# Editing an antibody Fv against a TfoX N-terminal domain protein

The binder covered a mostly helical surface of the TfoX N-terminal domain-containing protein from an Actinomycetes bacterium, where aspartates, glutamates and arginines lay among hydrophobic side chains. All structures and binding outcomes were computed, not measured.

Target sequence: MGAHEPTVLRARLEELPNELPFEVTTRPMMGGFIGYADGRAFVSISTGGLGVKLLPADRDRALTRPRAARMRHSPEEAESMRYVTFSDADTADDDFMIDWLIVAGRSAPPKKKR

Starting Fv: VH: QVQLVQSGAEVKKPGSSVKVSCKASGGIFDVRSISWVRQAPGQGLEWMGWIRPFNGKTNYAQKFQGRVIITADESSNTAYMELNSLKSEDTAVYYCAKIYLMRASEYSSNEFTVLDIWGQGTMVTVSS VL: DIVLTQTPLSLPVSLGDQASISCRSSQSLVDSEGNNYLHWYLQKPGQSPKLLIYKASNRFSGVPDRFSGSGSGTDFTLKISRVEAEDLGVYFCSQSLQLYIFTFGAGTKLELK

The two are predicted to dock like this:
């Protein structure tokens, strides 16, 4: 499996709990996984990579990184466009990714009622 | 780029305690782990311990167990190192340093840590 | 406990000389993938230490290519091909075989003759 495979990315996410100020859980979703910070969605994993869910100002800062991009994987682009993916090099850098995972997890909204 | 700024030099009597501060600023992110290292005059570097400010978890070098207390105030991005029961042998420059976590290689799950950003140092002199 | 032994403790040089500093570890620092968890720091006079070389041979950002590191397992070497004035100071080897544990050698002072 390559470093971009959803199951590899999920495993990396689940190995970081000691580095994060919240509990991480994952749940299978169509084509990948959703990561939760204390039960709030903060990560989306697909064949397109690992995206972190960010508030607008944080997205603007994240998008200054080379090859950072907003996720696009459905016709309902509004929710997926809240997530940002990074270059393969940045994604492989645990120190870099932990910082953005913390920003995403701390700014994640409360669980949506269904 | 994050910078680590330490409190000023201190002169202490034997048997007393010292508390050195280390404030992180200028970076986009809070510093996740701070290590403390000291250097006696003309001597090498001795690692003392580290802290993760967000949960207060610490790890102390065996030599300093029972004498060192490392704390942090996450809201002010400041870590503290307190050394108790001071002796003349504790005269040293005390550094805080940021721990940087790196993967051993692109495809490895193995990791290692280095100290990539250091504070300016705080001279602590213990004399009668 | 891992002990790092540096030699020499003092290395007098003239500017333009080649310099070679040795670090020996009491335990092997190489993993099964060939990664060597040995690093080099430089402390210039009056300054705090700065990371110079990581994993035995990789230059940290901004480090000139006249610095090179080599070695594996227990024996490591730092070389400076042509010493410049800004290279003077104390060189420390350090190991990180244990994550979040920091061990340093005693240091090698590179100084003018």
């Amino acid at each position: 499996m390559g470093a971009h495979e959803p199951t590899v990315l999920r495993a990396r996410l689940e190995e970081l709990p000691n580095e994060l100020p919240f509990e991480v859980t994952t749940r299978p979703m169509m084509g990948g996984f959703i990561g939760y910070a204390d039960g709030r969605a903060f990560v989306s994993i697909s064949t397109g990579g690992l995206g972190v869910k960010l508030l607008p100002a944080d997205r603007d800062r994240a998008l200054t990184r080379p090859r950072a991009a907003r996720m696009r994987h459905s016709p309902e682009e509004a929710e997926s466009m809240r997530y940002v993916t990074f270059s393969d090099a940045d994604t492989a850098d645990d120190d870099f990714m932990i910082d953005w995972l913390i920003v995403a997890g701390r700014s994640a909204p409360p669980k949506k009622k269904r | 780029q994050v910078q680590l700024v330490q409190s000023g030099a201190e002169v202490k009597k034997p048997g007393s305690s010292v508390k050195v501060s280390c404030k992180a600023s200028g970076g986009i992110f809070d510093v996740r782990s701070i290590s403390w290292v000291r250097q006696a005059p003309g001597q090498g570097l001795e690692w003392m311990g580290w802290i993760r400010p967000f949960n207060g978890k610490t790890n102390y070098a065996q030599k300093f167990q029972g004498r060192v207390i490392i704390t942090a105030d996450e809201s002010s991005n400041t870590a503290y190192m307190e050394l108790n029961s001071l002796k003349s042998e504790d005269t040293a420059v005390y550094y805080c340093a940021k721990i940087y976590l790196m993967r051993a290689s692109e495809y490895s799950s193995n990791e290692f840590t280095v100290l990539d950003i250091w504070g300016q140092g705080t001279m602590v002199t213990v004399s009668s | 406990d891992i002990v790092l032994t540096q030699t020499p403790l003092s290395l007098p040089v003239s500017l333009g000389d080649q310099a070679s500093i040795s670090c020996r570890s009491s335990q092997s620092l190489v993993d099964s993938e060939g990664n060597n968890y040995l690093h080099w720091y430089l402390q210039k006079p009056g300054q705090s230490p700065k990371l110079l070389i990581y994993k035995a041979s990789n230059r940290f950002s901004g480090v000139p290519d006249r610095f090179s590191g080599s070695g594996s397992g227990t024996d490591f070497t730092l070389k400076i091909s042509r010493v410049e004035a800004e290279d003077l100071g104390v060189y420390f080897c350090s190991q990180s075989l244990q994550l979040y544990i920091f061990t340093f050698g005693a240091g090698t002072k590179l100084e003018l003759k």

Numbering is sequential along each chain rather than by an antibody scheme. Binder residues are marked heavy or light, and unmarked residues belong to the target. The starting Fv, which made nearly all its contacts through the heavy chain, was the first lead.

## 1. Heavy I28L/F29A

In CDR-H1, heavy I28 grazed target R61, and heavy F29 lay against D99, W100 and V103. Placed in the current lead, I28L/F29A seemed unfavorable to predicted binding. The variant had no reliable pose, so the loss could not be traced to either edit.

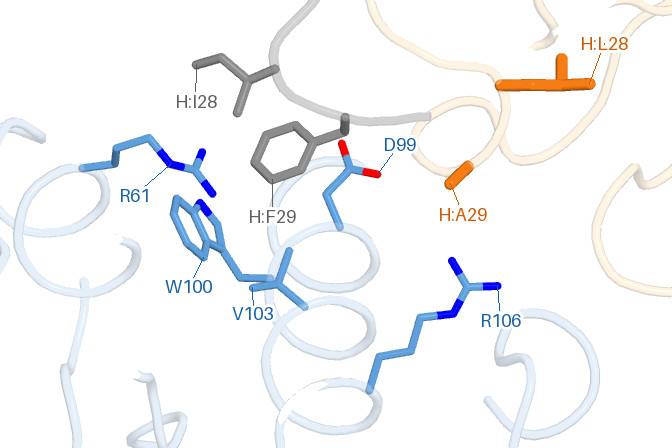
Heavy I28L/F29A laid onto the earlier pose near target R61, D99, W100 and V103, with old side chains gray, new ones orange and target residues blue. Throughout, dashed lines are the polar contacts of just the one model drawn; the text counts only contacts that most of the models share.

## 2. Heavy I28A/F29Q/R32E

The same positions changed along with heavy R32, which formed salt bridges with target D95 and D99, hydrogen-bonded to the D95 backbone and rested on I98 and I102. Carrying these edits, the binder was expected to attach less firmly. Its placement was uncertain. A glutamate facing two aspartates would probably be repelled, although that edit was not isolated.

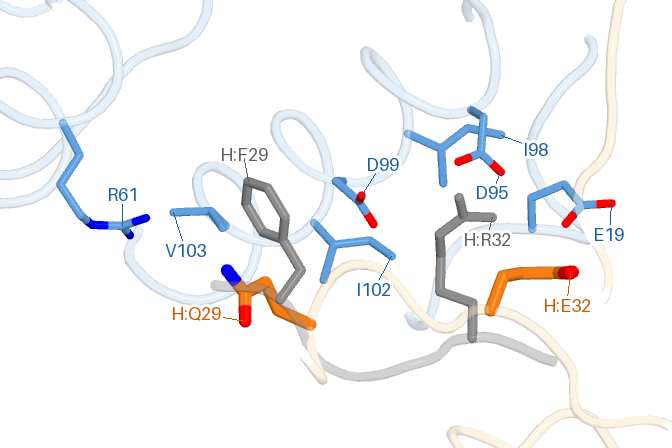
Heavy F29Q/R32E laid onto the earlier pose near target D95, I98, D99 and I102.

## 3. Heavy I99Y/R103W

In CDR-H3, heavy I99 brushed target D95, while heavy R103 formed a salt bridge with D94 and sat near the like-charged R12. Against the current lead, this variant lost on predicted affinity. No dependable pose emerged. Tryptophan would remove both the repulsion and the salt bridge, and either new ring may have been hard to accommodate.

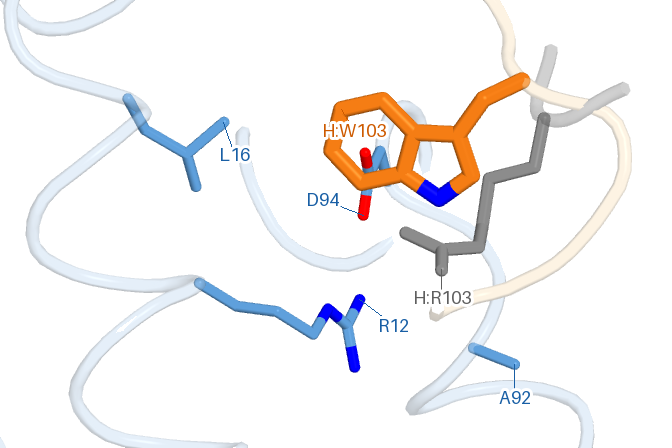
Heavy R103W laid onto the earlier pose near target R12, L16, A92 and D94.

## 4. Heavy F29Y/R32Q

Heavy F29 covered target D99, W100 and V103, and heavy R32 paired with D95 and D99. Together, the edits weakened the modelled interaction. The new contacts could not be assigned. Glutamine can donate hydrogen bonds but lacks a charge, so lost salt bridges were a plausible cause, with the tyrosine's share unknown.

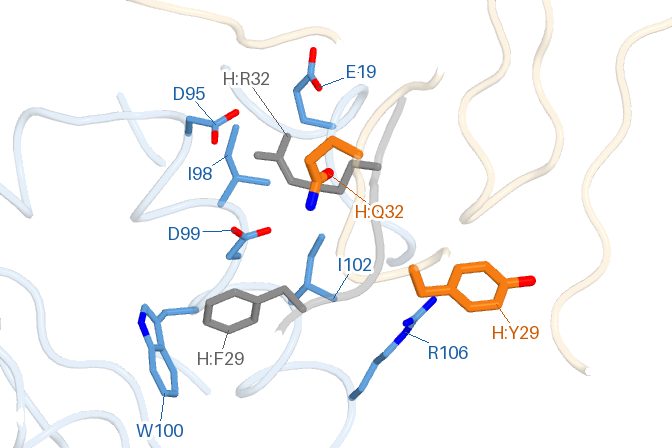
Heavy F29Y/R32Q laid onto the earlier pose near target D95, D99, W100 and I102.

## 5. Heavy I28T/L101H

Heavy I28 made marginal contact with target R61, and heavy L101 in CDR-H3 hydrogen-bonded to D95 through its backbone. In the current lead, I28T/L101H appeared unfavorable to computed binding. No trustworthy pose was found. Both edits added polarity, but histidine retains the backbone groups, and the earlier contacts did not explain the loss.

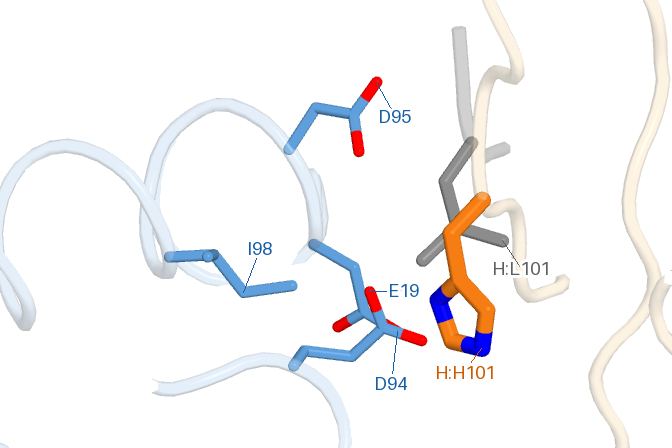
Heavy L101H with target E19, D94, D95 and I98.

## 6. Heavy Y100R/E111R

In CDR-H3, heavy Y100 leaned on target D95, and heavy E111 sat close to the like-charged D94. With Y100R/E111R, the binder was predicted to attach far more firmly, and this variant became the current lead.

Heavy R100 stayed against D95 and added a salt bridge with D93, while heavy R111 bridged E15 and D94. The gain probably came from matching this acidic patch: one edit supplied a charge, and the other turned repulsion into attraction. Their separate contributions were not resolved.

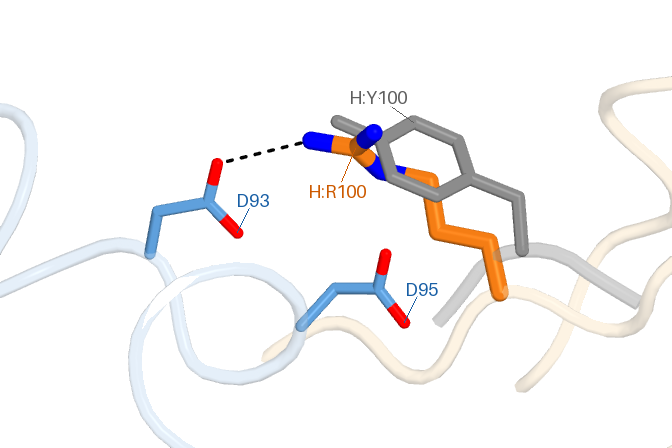
Heavy Y100R with target D93 and D95.

## 7. Heavy F29L/R111N

Heavy F29 still lay against target D99, W100 and V103, and heavy R111 paired with E15 and D94. Against the current lead, F29L/R111N lost heavily on predicted affinity. The variant could not be placed reliably. Short, neutral asparagine cannot form those salt bridges, which likely mattered, though the leucine may also have contributed.

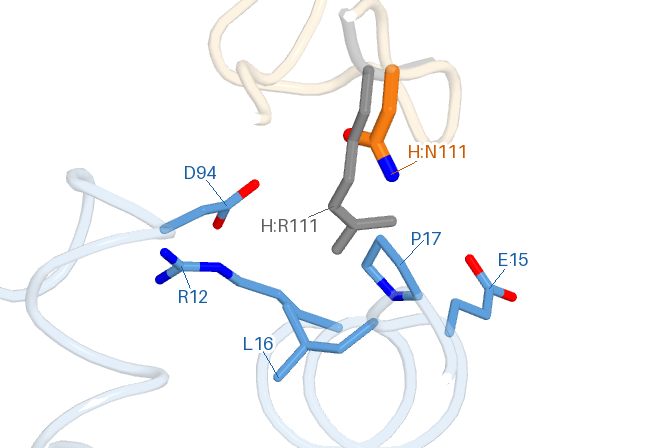
Heavy R111N with target R12, E15, L16 and D94.

## 8. Heavy F29S/light Q98K

Heavy F29 contacted target D99, W100 and V103, whereas light Q98 in CDR-L3 had no consistent partner. The pair of edits strengthened the modelled interaction and was carried forward.

Heavy S29 settled against D99 and I102, and neighboring heavy I28 now nestled against F96, D99 and W100. Heavy D30 lost its salt bridge with R106, and heavy R32 its contact with I102. The small serine may have let the isoleucine reach the aromatic patch. Light K98 made no lasting contact, but its charge could have favored the acidic surface from a distance.

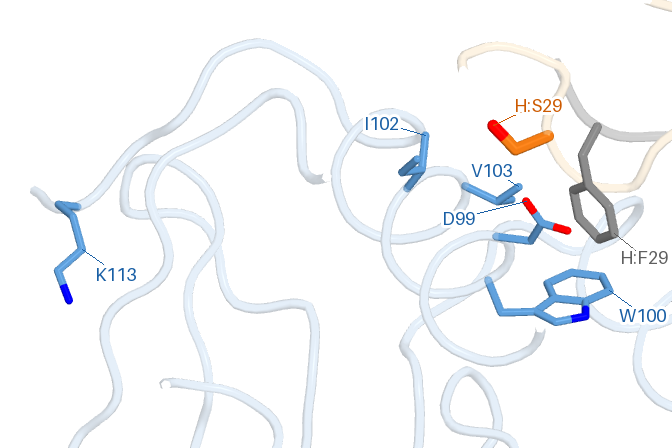
Heavy F29S with target D99, W100, I102 and V103.

## 9. Heavy I28F/F54M

Heavy I28 lay on target F96, D99 and W100, with a backbone hydrogen bond to R61. Heavy F54 in CDR-H2 covered E19, L20 and P21. Placed in the current lead, I28F/F54M seemed highly unfavorable to predicted binding. The pose was unresolved. A rigid ring may have fitted poorly in the isoleucine's place, or flexible methionine may have been a poor substitute for a flat aromatic face.

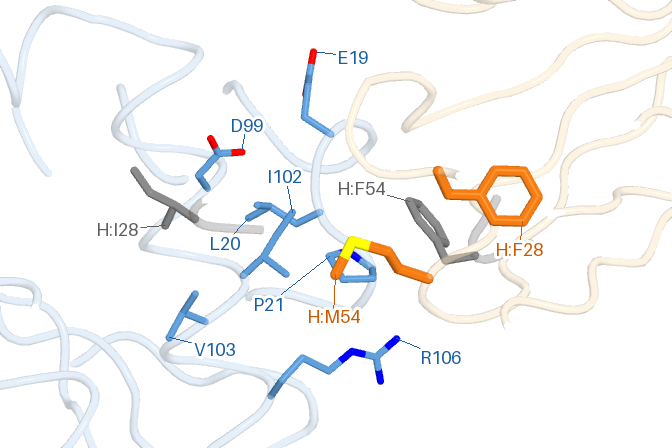
Heavy I28F/F54M with target E19, L20, P21, D99 and V103.

## 10. Heavy S29F/R100Y

Both edits restored starting residues. Heavy S29 touched target D99 and I102, and heavy R100 by now formed salt bridges with both D93 and D95. Carrying S29F/R100Y, the binder was expected to attach less firmly than the current lead.

Heavy Y100 hydrogen-bonded to D93 and rested on D95, and heavy L101 regained its backbone bond to D95. Heavy F29 found no stable contact, and heavy I28 left F96. The new hydrogen bonds apparently did not make up for the lost salt bridges and packing.

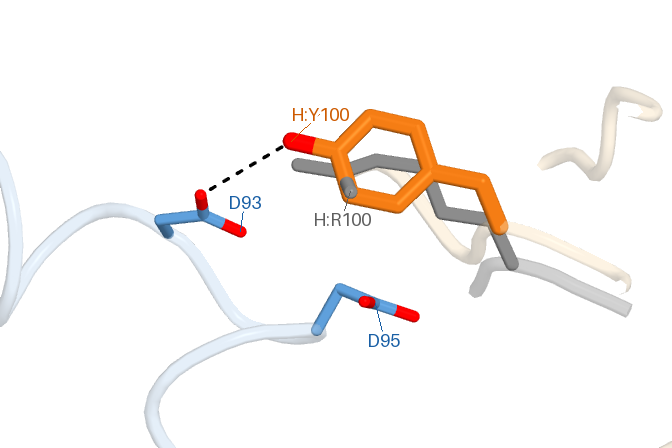
Heavy R100Y with target D93 and D95.

## 11. Heavy S29R/R103Y

Heavy S29 sat against target D99 and I102, and heavy R103 lay along D94 and the like-charged R12. Against the current lead, this variant lost by a wide margin on computed affinity. It yielded no credible pose. Arginine may have crowded CDR-H1 despite the nearby aspartate, or tyrosine may have removed a useful charge beside D94.

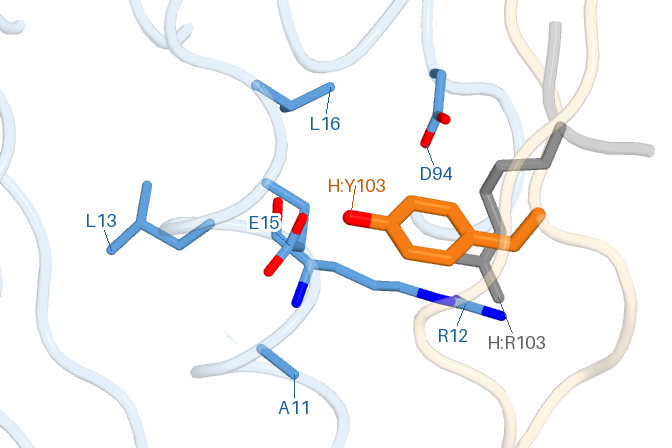
Heavy R103Y with target R12, E15, L16 and D94.

## 12. Heavy D30P/P53L/E106P

Heavy D30 in CDR-H1 and heavy P53 in CDR-H2 had no persistent target contact, and heavy E106 in CDR-H3 only skimmed target A3. These edits strengthened the predicted interaction, and the variant became the current lead.

None of the new residues engaged the target consistently. Heavy R32 regained I102, while heavy S29 lost its packing against D99 and I102, as did heavy R52 against N18. These contacts did not explain the gain. Removing two negative charges near an acidic target, or stiffening loops with proline, may have helped.

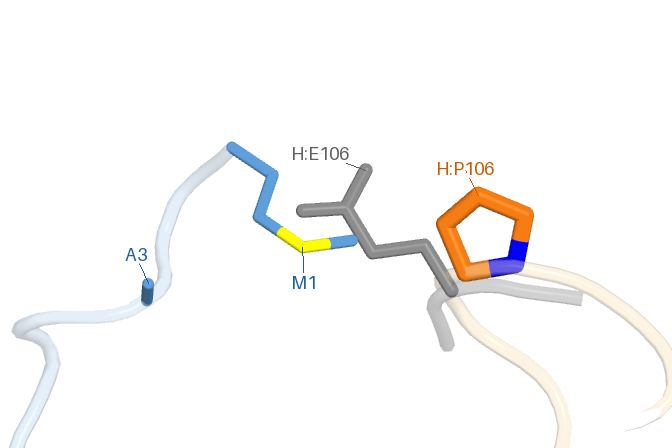
Heavy E106P with target M1 and A3.

## 13. Heavy R32K/R100T

Heavy R32 bridged target D95 and D99 while lying on I98 and I102, and heavy R100 bridged D93 and D95. In the current lead, R32K/R100T appeared strongly unfavorable to modelled binding. No reliable geometry resulted. Threonine removes a charge, and lysine lacks the broad guanidinium group that helps arginine span two carboxylates, so either edit could have disrupted the network around D95.

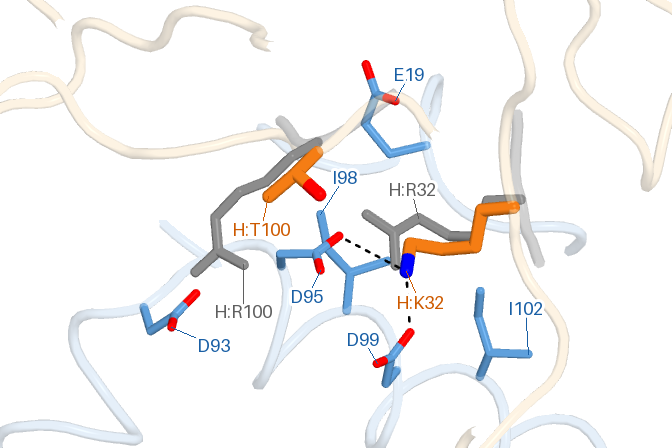
Heavy R32K/R100T with target D93, D95, I98, D99 and I102.

## 14. Heavy I28M/L101Y

Heavy I28 rested on target F96, D99 and W100, and heavy L101 touched E19. Carrying I28M/L101Y, the binder was predicted to attach about as firmly, and the current lead was retained.

Heavy M28 kept the backbone hydrogen bond to R61 but left the aromatic patch for R61 and R65. Heavy Y101 contacted L16, E19, D94 and I98, and its backbone hydrogen-bonded to D95. Heavy R103 regained its D94 salt bridge, and heavy S29 traded a hydrogen bond to D99 for packing. Gains around CDR-H3 may have offset losses in CDR-H1.

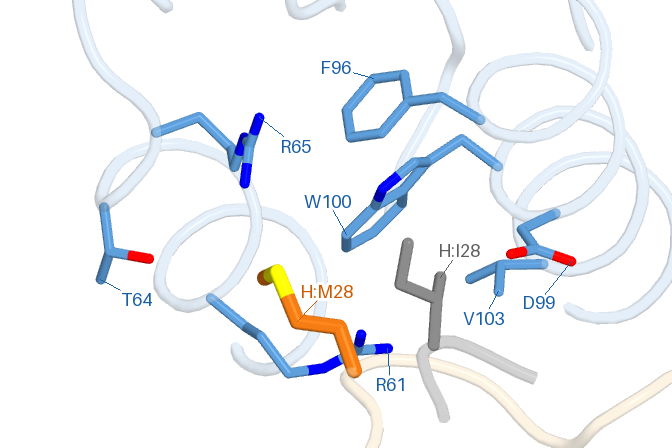
Heavy I28M with target R61, R65, F96, D99 and W100.

## Final design and target preferences

The best design was variant 12, which carried heavy F29S/D30P/P53L/Y100R/E106P/E111R and light Q98K. It was predicted to bind far better than the starting Fv, with a confidently modelled interface.

Final Fv: VH: QVQLVQSGAEVKKPGSSVKVSCKASGGISPVRSISWVRQAPGQGLEWMGWIRLFNGKTNYAQKFQGRVIITADESSNTAYMELNSLKSEDTAVYYCAKIRLMRASPYSSNRFTVLDIWGQGTMVTVSS VL: DIVLTQTPLSLPVSLGDQASISCRSSQSLVDSEGNNYLHWYLQKPGQSPKLLIYKASNRFSGVPDRFSGSGSGTDFTLKISRVEAEDLGVYFCSQSLKLYIFTFGAGTKLELK

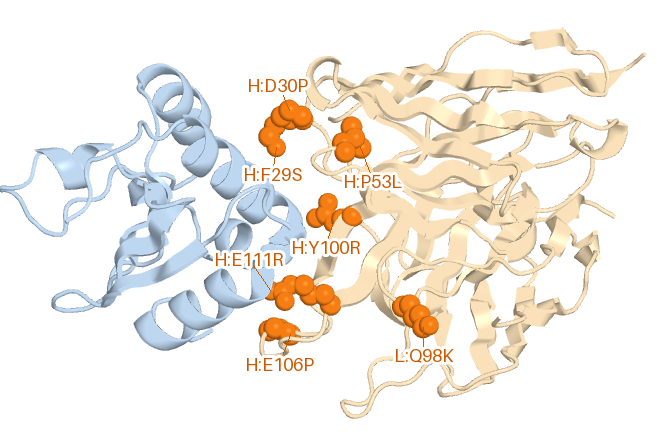
The final complex, with the target pale blue, the binder pale orange and side chains that differ from the start as orange spheres.

The predictions chiefly favored arginines facing the target's carboxylates: heavy R32 at D95 and D99, heavy R100 at D93 and D95, and heavy R111 at E15 and D94. They also favored heavy I28 on F96 and W100, with a small serine beside it. Aromatic heavy F54 covered L20 and P21. Heavy R52 and light Y100 held E19, and framework heavy E74 paired with R106, though these three were never varied.

Variants that replaced any of the three favored arginines or heavy R103 had weaker predicted binding, as did those that replaced heavy S29 with a bulky residue. Because edits always came in groups, these preferences remain inferences. On that basis, the predictions favored preserving the hydrophobic contacts and avoiding acidic or neutral replacements for the arginines opposite target D93, D94, D95 and D99.